A tyrosine on a β-strand is the landmark of this site on a PqqD family protein from a Xanthomonadales bacterium. A 91-residue minibinder is modelled against it, with a helical body on one side and an extended tail that pairs with the strand and continues onto the target's helices. All structures and binding outcomes here are computational estimates, and none has been measured.

Target sequence: MYQINPKVLKTPVEDGKILLLEPKTGMYYELDETSCHIFQLLSQGETSESIVQKLVENYDVSNHQAEEDYQLFLQQLIEKNIVFEG

Starting binder sequence: MALEDLLDFLKVQVEIVAEQLGIDKEEAEEMLEEVDERFVEALKKNLSKSSSFRNIRYETMKPVFSFFGLEDELKDWKPKIETISIGFRPK

The landmark is target Y28. Mutations always refer to the binder, and each variant is compared with the reference, the best design up to that point, which is initially the starting binder.

With D5→L and T83→R, the modelled interaction gets weaker. In the reference, binder D5 lies against target K7 and binder T83 hydrogen-bonds to target E30. Leucine removes an acid beside a lysine, which may be costly, but the variant's pose is too uncertain to separate the mutations.

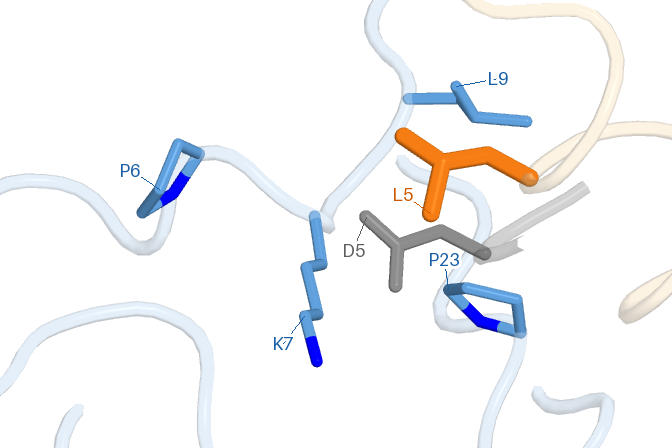
D5→L near target K7, L9 and P23, with the old side chain gray, the new one orange and target residues blue. These views use one predicted model apiece and draw its polar contacts as dashes; a bond that most other predictions lack is treated as absent in the text.

I84→N and R89→L make the modelled interaction much weaker. Binder I84 nestles among target Y29, L31, F73, L77 and K80, while binder R89 bonds to target D60 through the backbone. No reliable pose emerges, but a polar amide plausibly suits that largely hydrophobic pocket poorly.

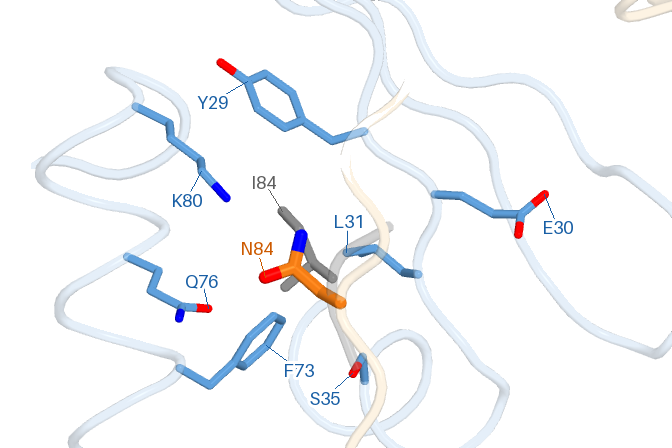
I84→N among target Y29, L31, F73 and K80.

Combining P79→W with I86→Y weakens the modelled interaction. Binder P79 rests on target Y28, and binder I86 fits between target T34, I38, D69 and F73. Both replacements are bulkier and could crowd these sites, although the variant cannot be placed with confidence.

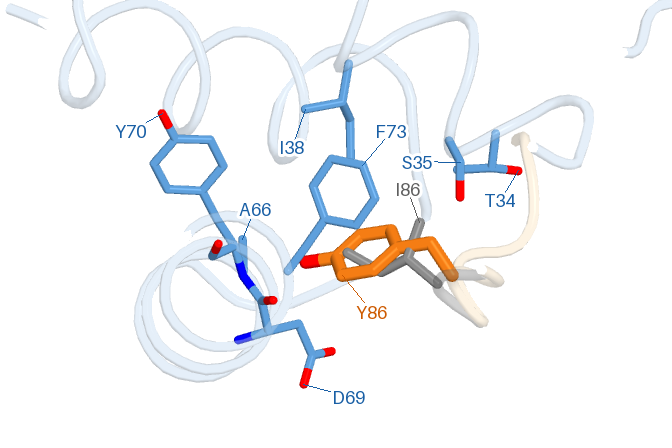
I86→Y beside target T34, I38, D69 and F73.

The pair V12→A and R89→E also gives a weaker modelled interaction. Alanine offers less surface than binder V12 to cover target T25 and G26, and glutamate brings a negative charge near target D60. Without a dependable pose, either explanation remains tentative.

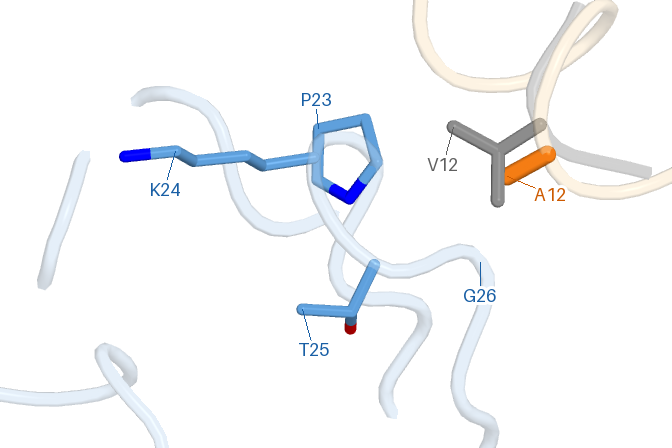
V12→A beside target T25 and G26.

For D5→E with S51→V, the modelled interaction is weaker. Glutamate keeps the charge beside target K7 but lengthens the side chain. Branched valine may disturb the loop where binder S51 makes a backbone hydrogen bond with target E14. The new contacts are unresolved.

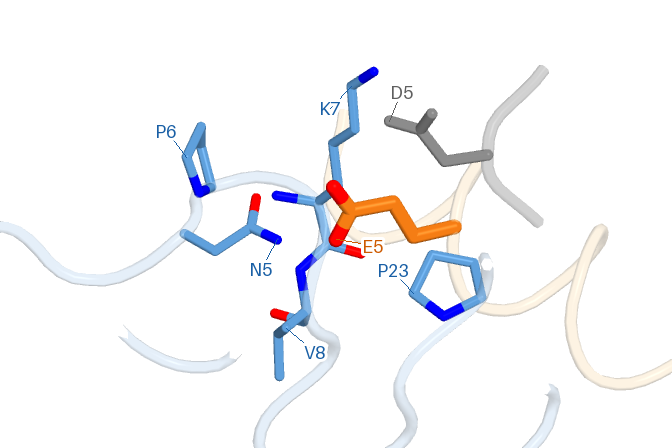
D5→E near target K7 and P23, with the variant laid onto the earlier design's pose.

F53→W together with F88→W weakens the modelled interaction. Binder F53 contacts target V13, L19 and E30, whereas tryptophan keeps only L19. Binder W88 retains its neighbours, including target L55, Y59 and V61, and adds a hydrogen bond to target D69. However, binder I86 loses contact with D69 and shifts its backbone bond from target S35 to D32, suggesting that the larger rings displace existing packing.

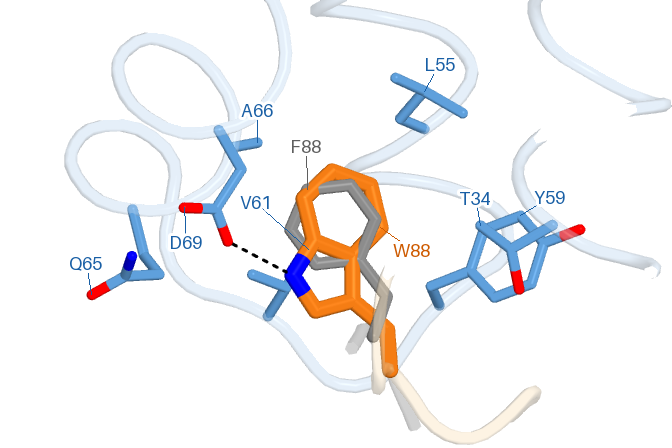
F88→W among target L55, Y59, V61 and D69.

The modelled interaction weakens with S51→E and E82→M. Binder E82 pairs its backbone with target Y28 and E30 and forms a salt bridge with target K80. Methionine cannot supply that charge, but the pose is uncertain and the loop mutation near target E14 may also contribute.

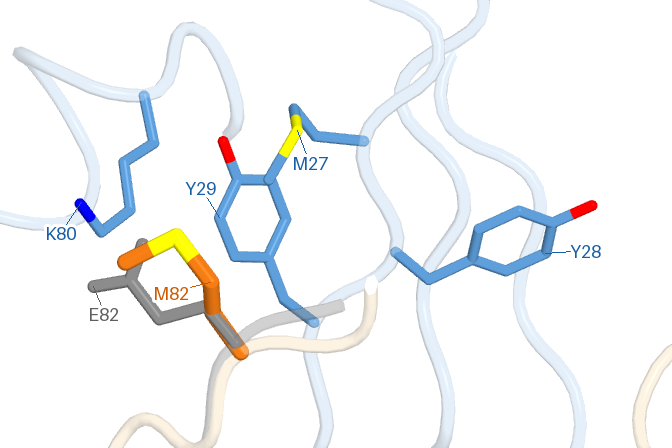
E82→M beside target Y28, Y29 and K80.

F9→I and I56→A leave the modelled interaction far weaker. The ring of binder F9 spans target L21, P23, G26 and Y28, and binder I56 touches target L19. Both mutations shrink hydrophobic side chains, probably leaving this face less well covered, though no trustworthy pose shows it.

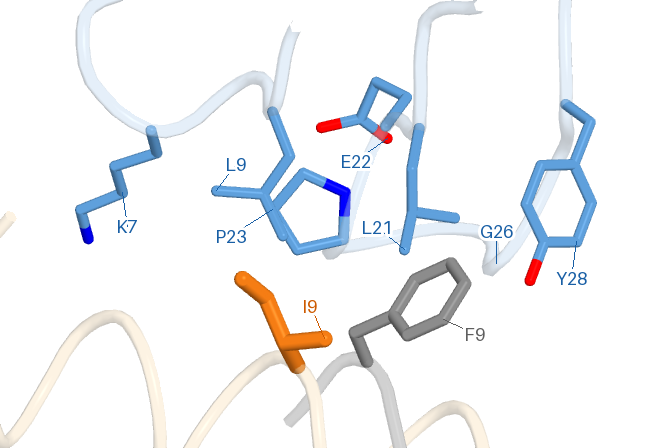
F9→I against target L21, P23, G26 and Y28.

With I16→L and I81→V, the modelled interaction gets stronger. Binder position 16 trades a glancing contact with target G26 for one with T25, and binder V81 rests on target Y28 as isoleucine did. These small differences do not explain the gain. Both mutations enter the reference.

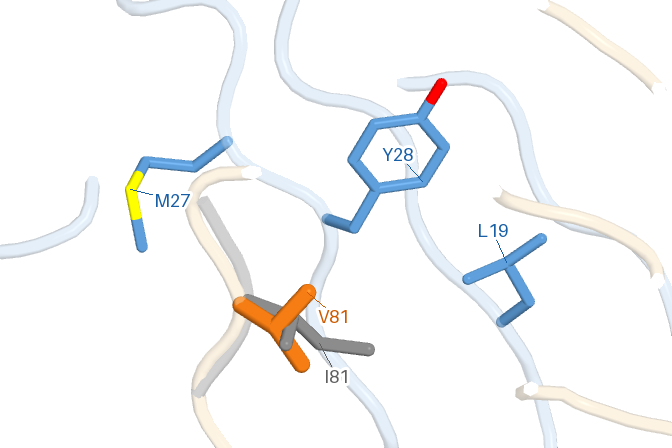
I81→V beside target L19, M27 and Y28.

R57→Y and K80→P strengthen the modelled interaction, and both are carried forward. Where binder R57 touched only target Y28, tyrosine reaches L19, Y28 and E30 and hydrogen-bonds to E30, a plausible match for a mixed nonpolar and acidic patch. Binder P80 keeps the backbone bond to target Y28 and packs against that residue instead of M27, while binder P79 loses its Y28 contact. Binder F53 also picks up target V13, K17 and I18.

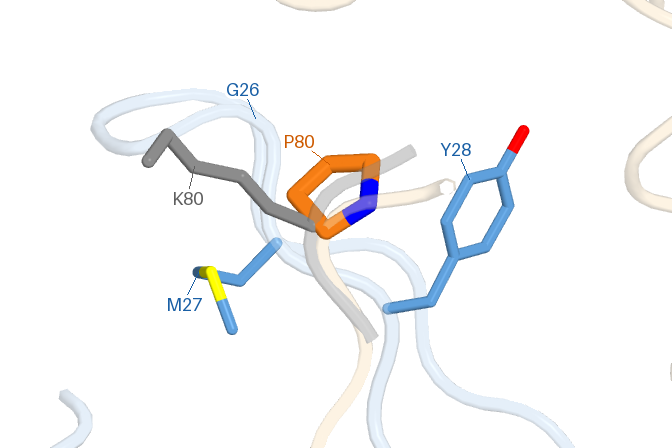
K80→P beside target G26, M27 and Y28.

A much weaker modelled interaction follows L47→I and F53→Y. Binder L47 touches target L21, and binder F53 sits among target V13, K17, I18, L19 and E30. Altered branching or an added hydroxyl might upset this fit, but the variant has no well-defined pose.

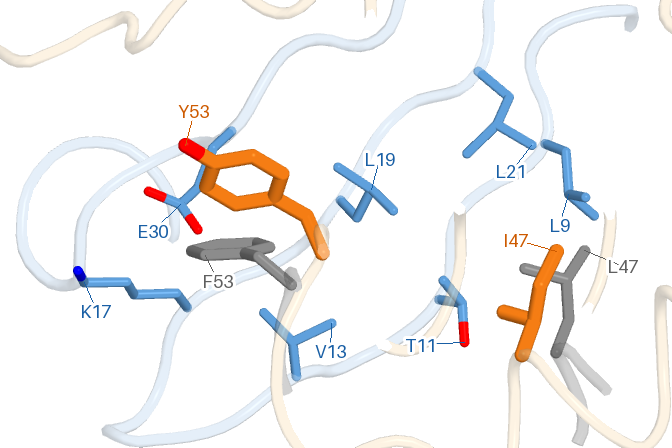
F53→Y and L47→I near target V13, K17, L19, L21 and E30.

P80→Y with E82→R sharply weakens the modelled interaction. The variant gives up the rigid proline beside target Y28 and turns the salt-bridge partner of target K80 into a like charge. Repulsion is a reasonable suspect, although the new geometry is uncertain.

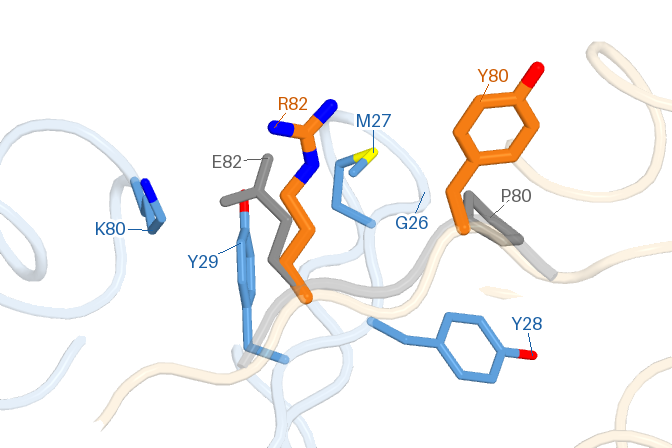
E82→R and P80→Y near target M27, Y28, Y29 and K80.

Under M1→F and P90→F, the modelled interaction gets weaker. Binder position 1 keeps target L9 but loses K7 and V8, while position 90 adds target T34 to its Y59 contact. Elsewhere, binder F53 slips from target V13 and K17 toward Y28, so the added aromatic surface may come at the expense of existing packing.

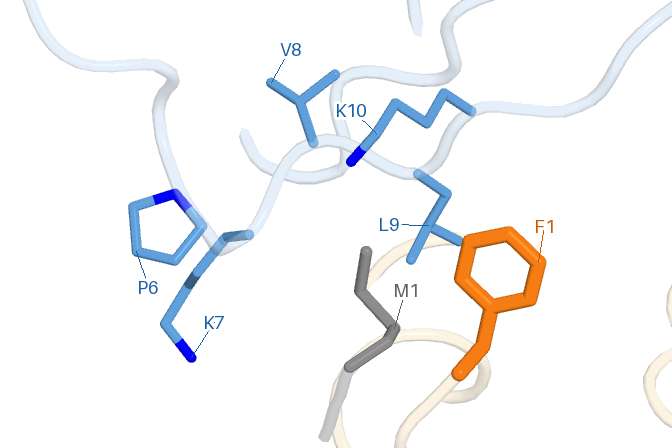
M1→F beside target K7, V8 and L9.

V12→P and F53→L make the modelled interaction far weaker. Proline probably distorts the binder helix facing target T25 and G26, and leucine lacks the broad ring that covers target V13 and L19. The pose is not reliable enough to apportion the loss.

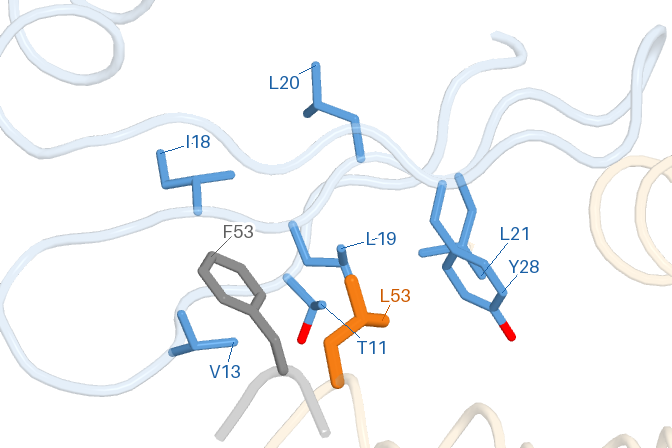
F53→L near target V13, I18 and L19, with the variant laid onto the earlier design's pose.

The modelled interaction weakens greatly with D5→N and F9→L. Binder N5 loses target K7 and only grazes P23. Binder L9 holds target L21 and P23 but no longer reaches G26 or Y28, and binder F53 leaves target V13, K17 and I18. As with isoleucine, a smaller side chain at position 9 appears unable to span the patch.

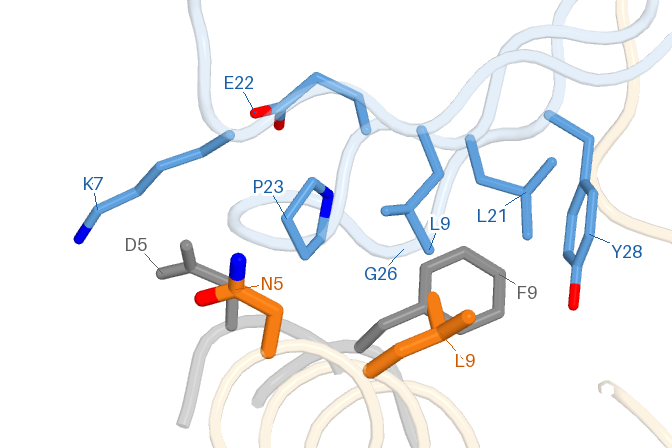
F9→L and D5→N near target K7, L21, P23, G26 and Y28.

T83→R with P90→N gives a stronger modelled interaction and becomes the reference. Binder R83 replaces a hydrogen bond to target E30 with a salt bridge, and binder I84 gains target Q76. These gains may outweigh losses along the tail, where binder N90 leaves target Y59 and merely brushes D60, and binder R89 and K91 lose hydrogen bonds. T83→R fared worse alongside D5→L in the starting design, so its effect may depend on the accompanying mutations.

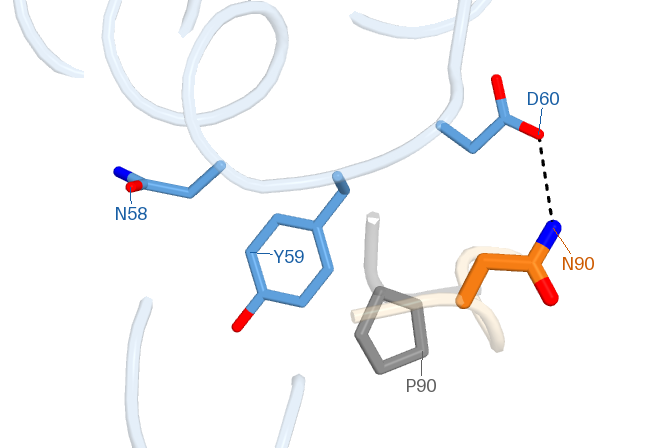
P90→N beside target N58, Y59 and D60.

With F9→Y and F53→R, the modelled interaction is much weaker. Binder Y9 hydrogen-bonds to target Y28 but loses its packing on G26 and Y28. Binder R53 forms a salt bridge with target E30, yet abandons V13, I18 and L19 and sits near the like charge of K17. The new polar bonds apparently do not repay the lost nonpolar contact.

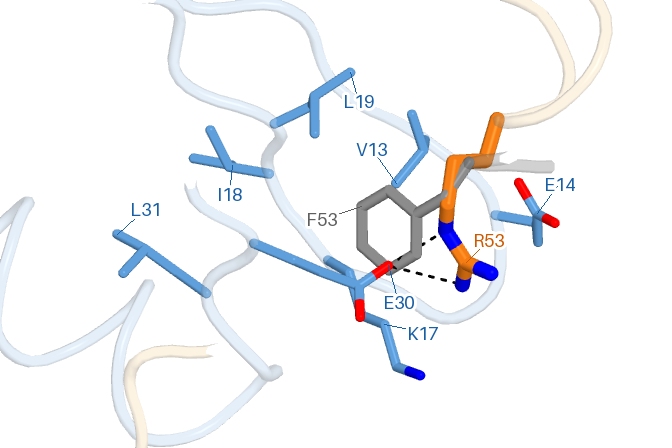
F53→R among target V13, K17, L19 and E30.

E29→L and S51→K greatly weaken the modelled interaction. Binder position 29 has no consistent target contact before or after. Binder K51 loses the backbone bond to target E14, and nearby binder F53 comes away from target K17, I18 and E30. Together with the valine and glutamate variants, this suggests that the loop prefers a small residue.

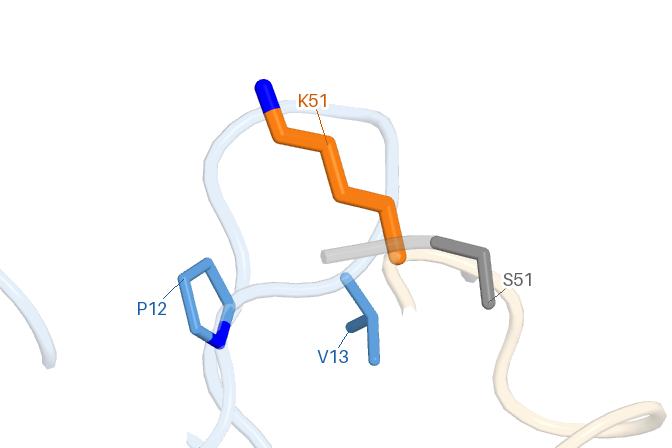
S51→K near target P12 and V13, with the old binder laid onto the new pose.

For F53→V with P80→A, the modelled interaction gets far weaker. Binder A80 preserves the backbone bond to target Y28. Binder V53 keeps target V13, L19 and E30 but misses K17 and I18, and binder Y57 loses target L19 and its hydrogen bond to E30. The phenyl ring may therefore support its neighbour as well as covering the target.

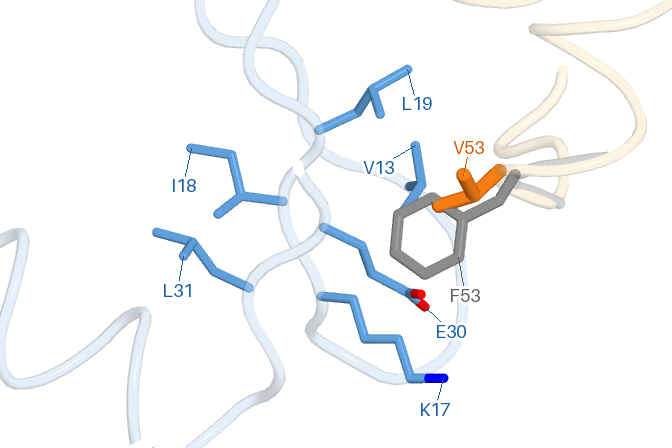
F53→V among target V13, K17, I18, L19 and E30.

The best design carries I16→L, R57→Y, K80→P, I81→V, T83→R and P90→N. Its modelled interaction is far stronger than that of the starting binder, and its interface is predicted with confidence.

Final binder sequence: MALEDLLDFLKVQVELVAEQLGIDKEEAEEMLEEVDERFVEALKKNLSKSSSFRNIYYETMKPVFSFFGLEDELKDWKPPVERISIGFRNK

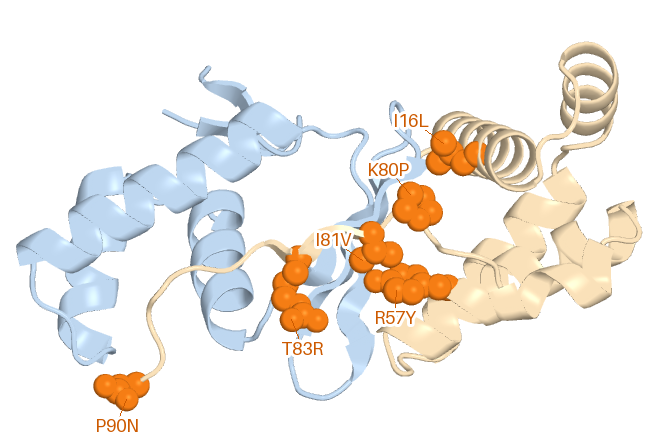
The final complex, with the target pale blue, the binder pale orange and side chains that differ from the start as orange spheres.

The predictions favor a binder that covers the target's nonpolar strand face and pairs its backbone with target Y28 and E30. Phenylalanine is preferred at binder position 9, over target L21, P23, G26 and Y28, and at position 53, over target V13 and L19. Along the tail, hydrophobic binder I84, I86 and F88 fill the surface running from target Y29 and F73 to L55 and Y59. The favored polar partners are binder Y57 and R83 for target E30, binder E82 for target K80 and binder D5 near target K7, with a small serine at binder position 51 and a compact proline at 80.

The predictions disfavor replacing either central phenylalanine, putting a polar residue at binder position 84, enlarging positions 51, 86 or 88, and removing the acid at 82. Because every variant changes two residues, these preferences are inferences, best supported where several replacements agree, as at binder positions 9 and 53.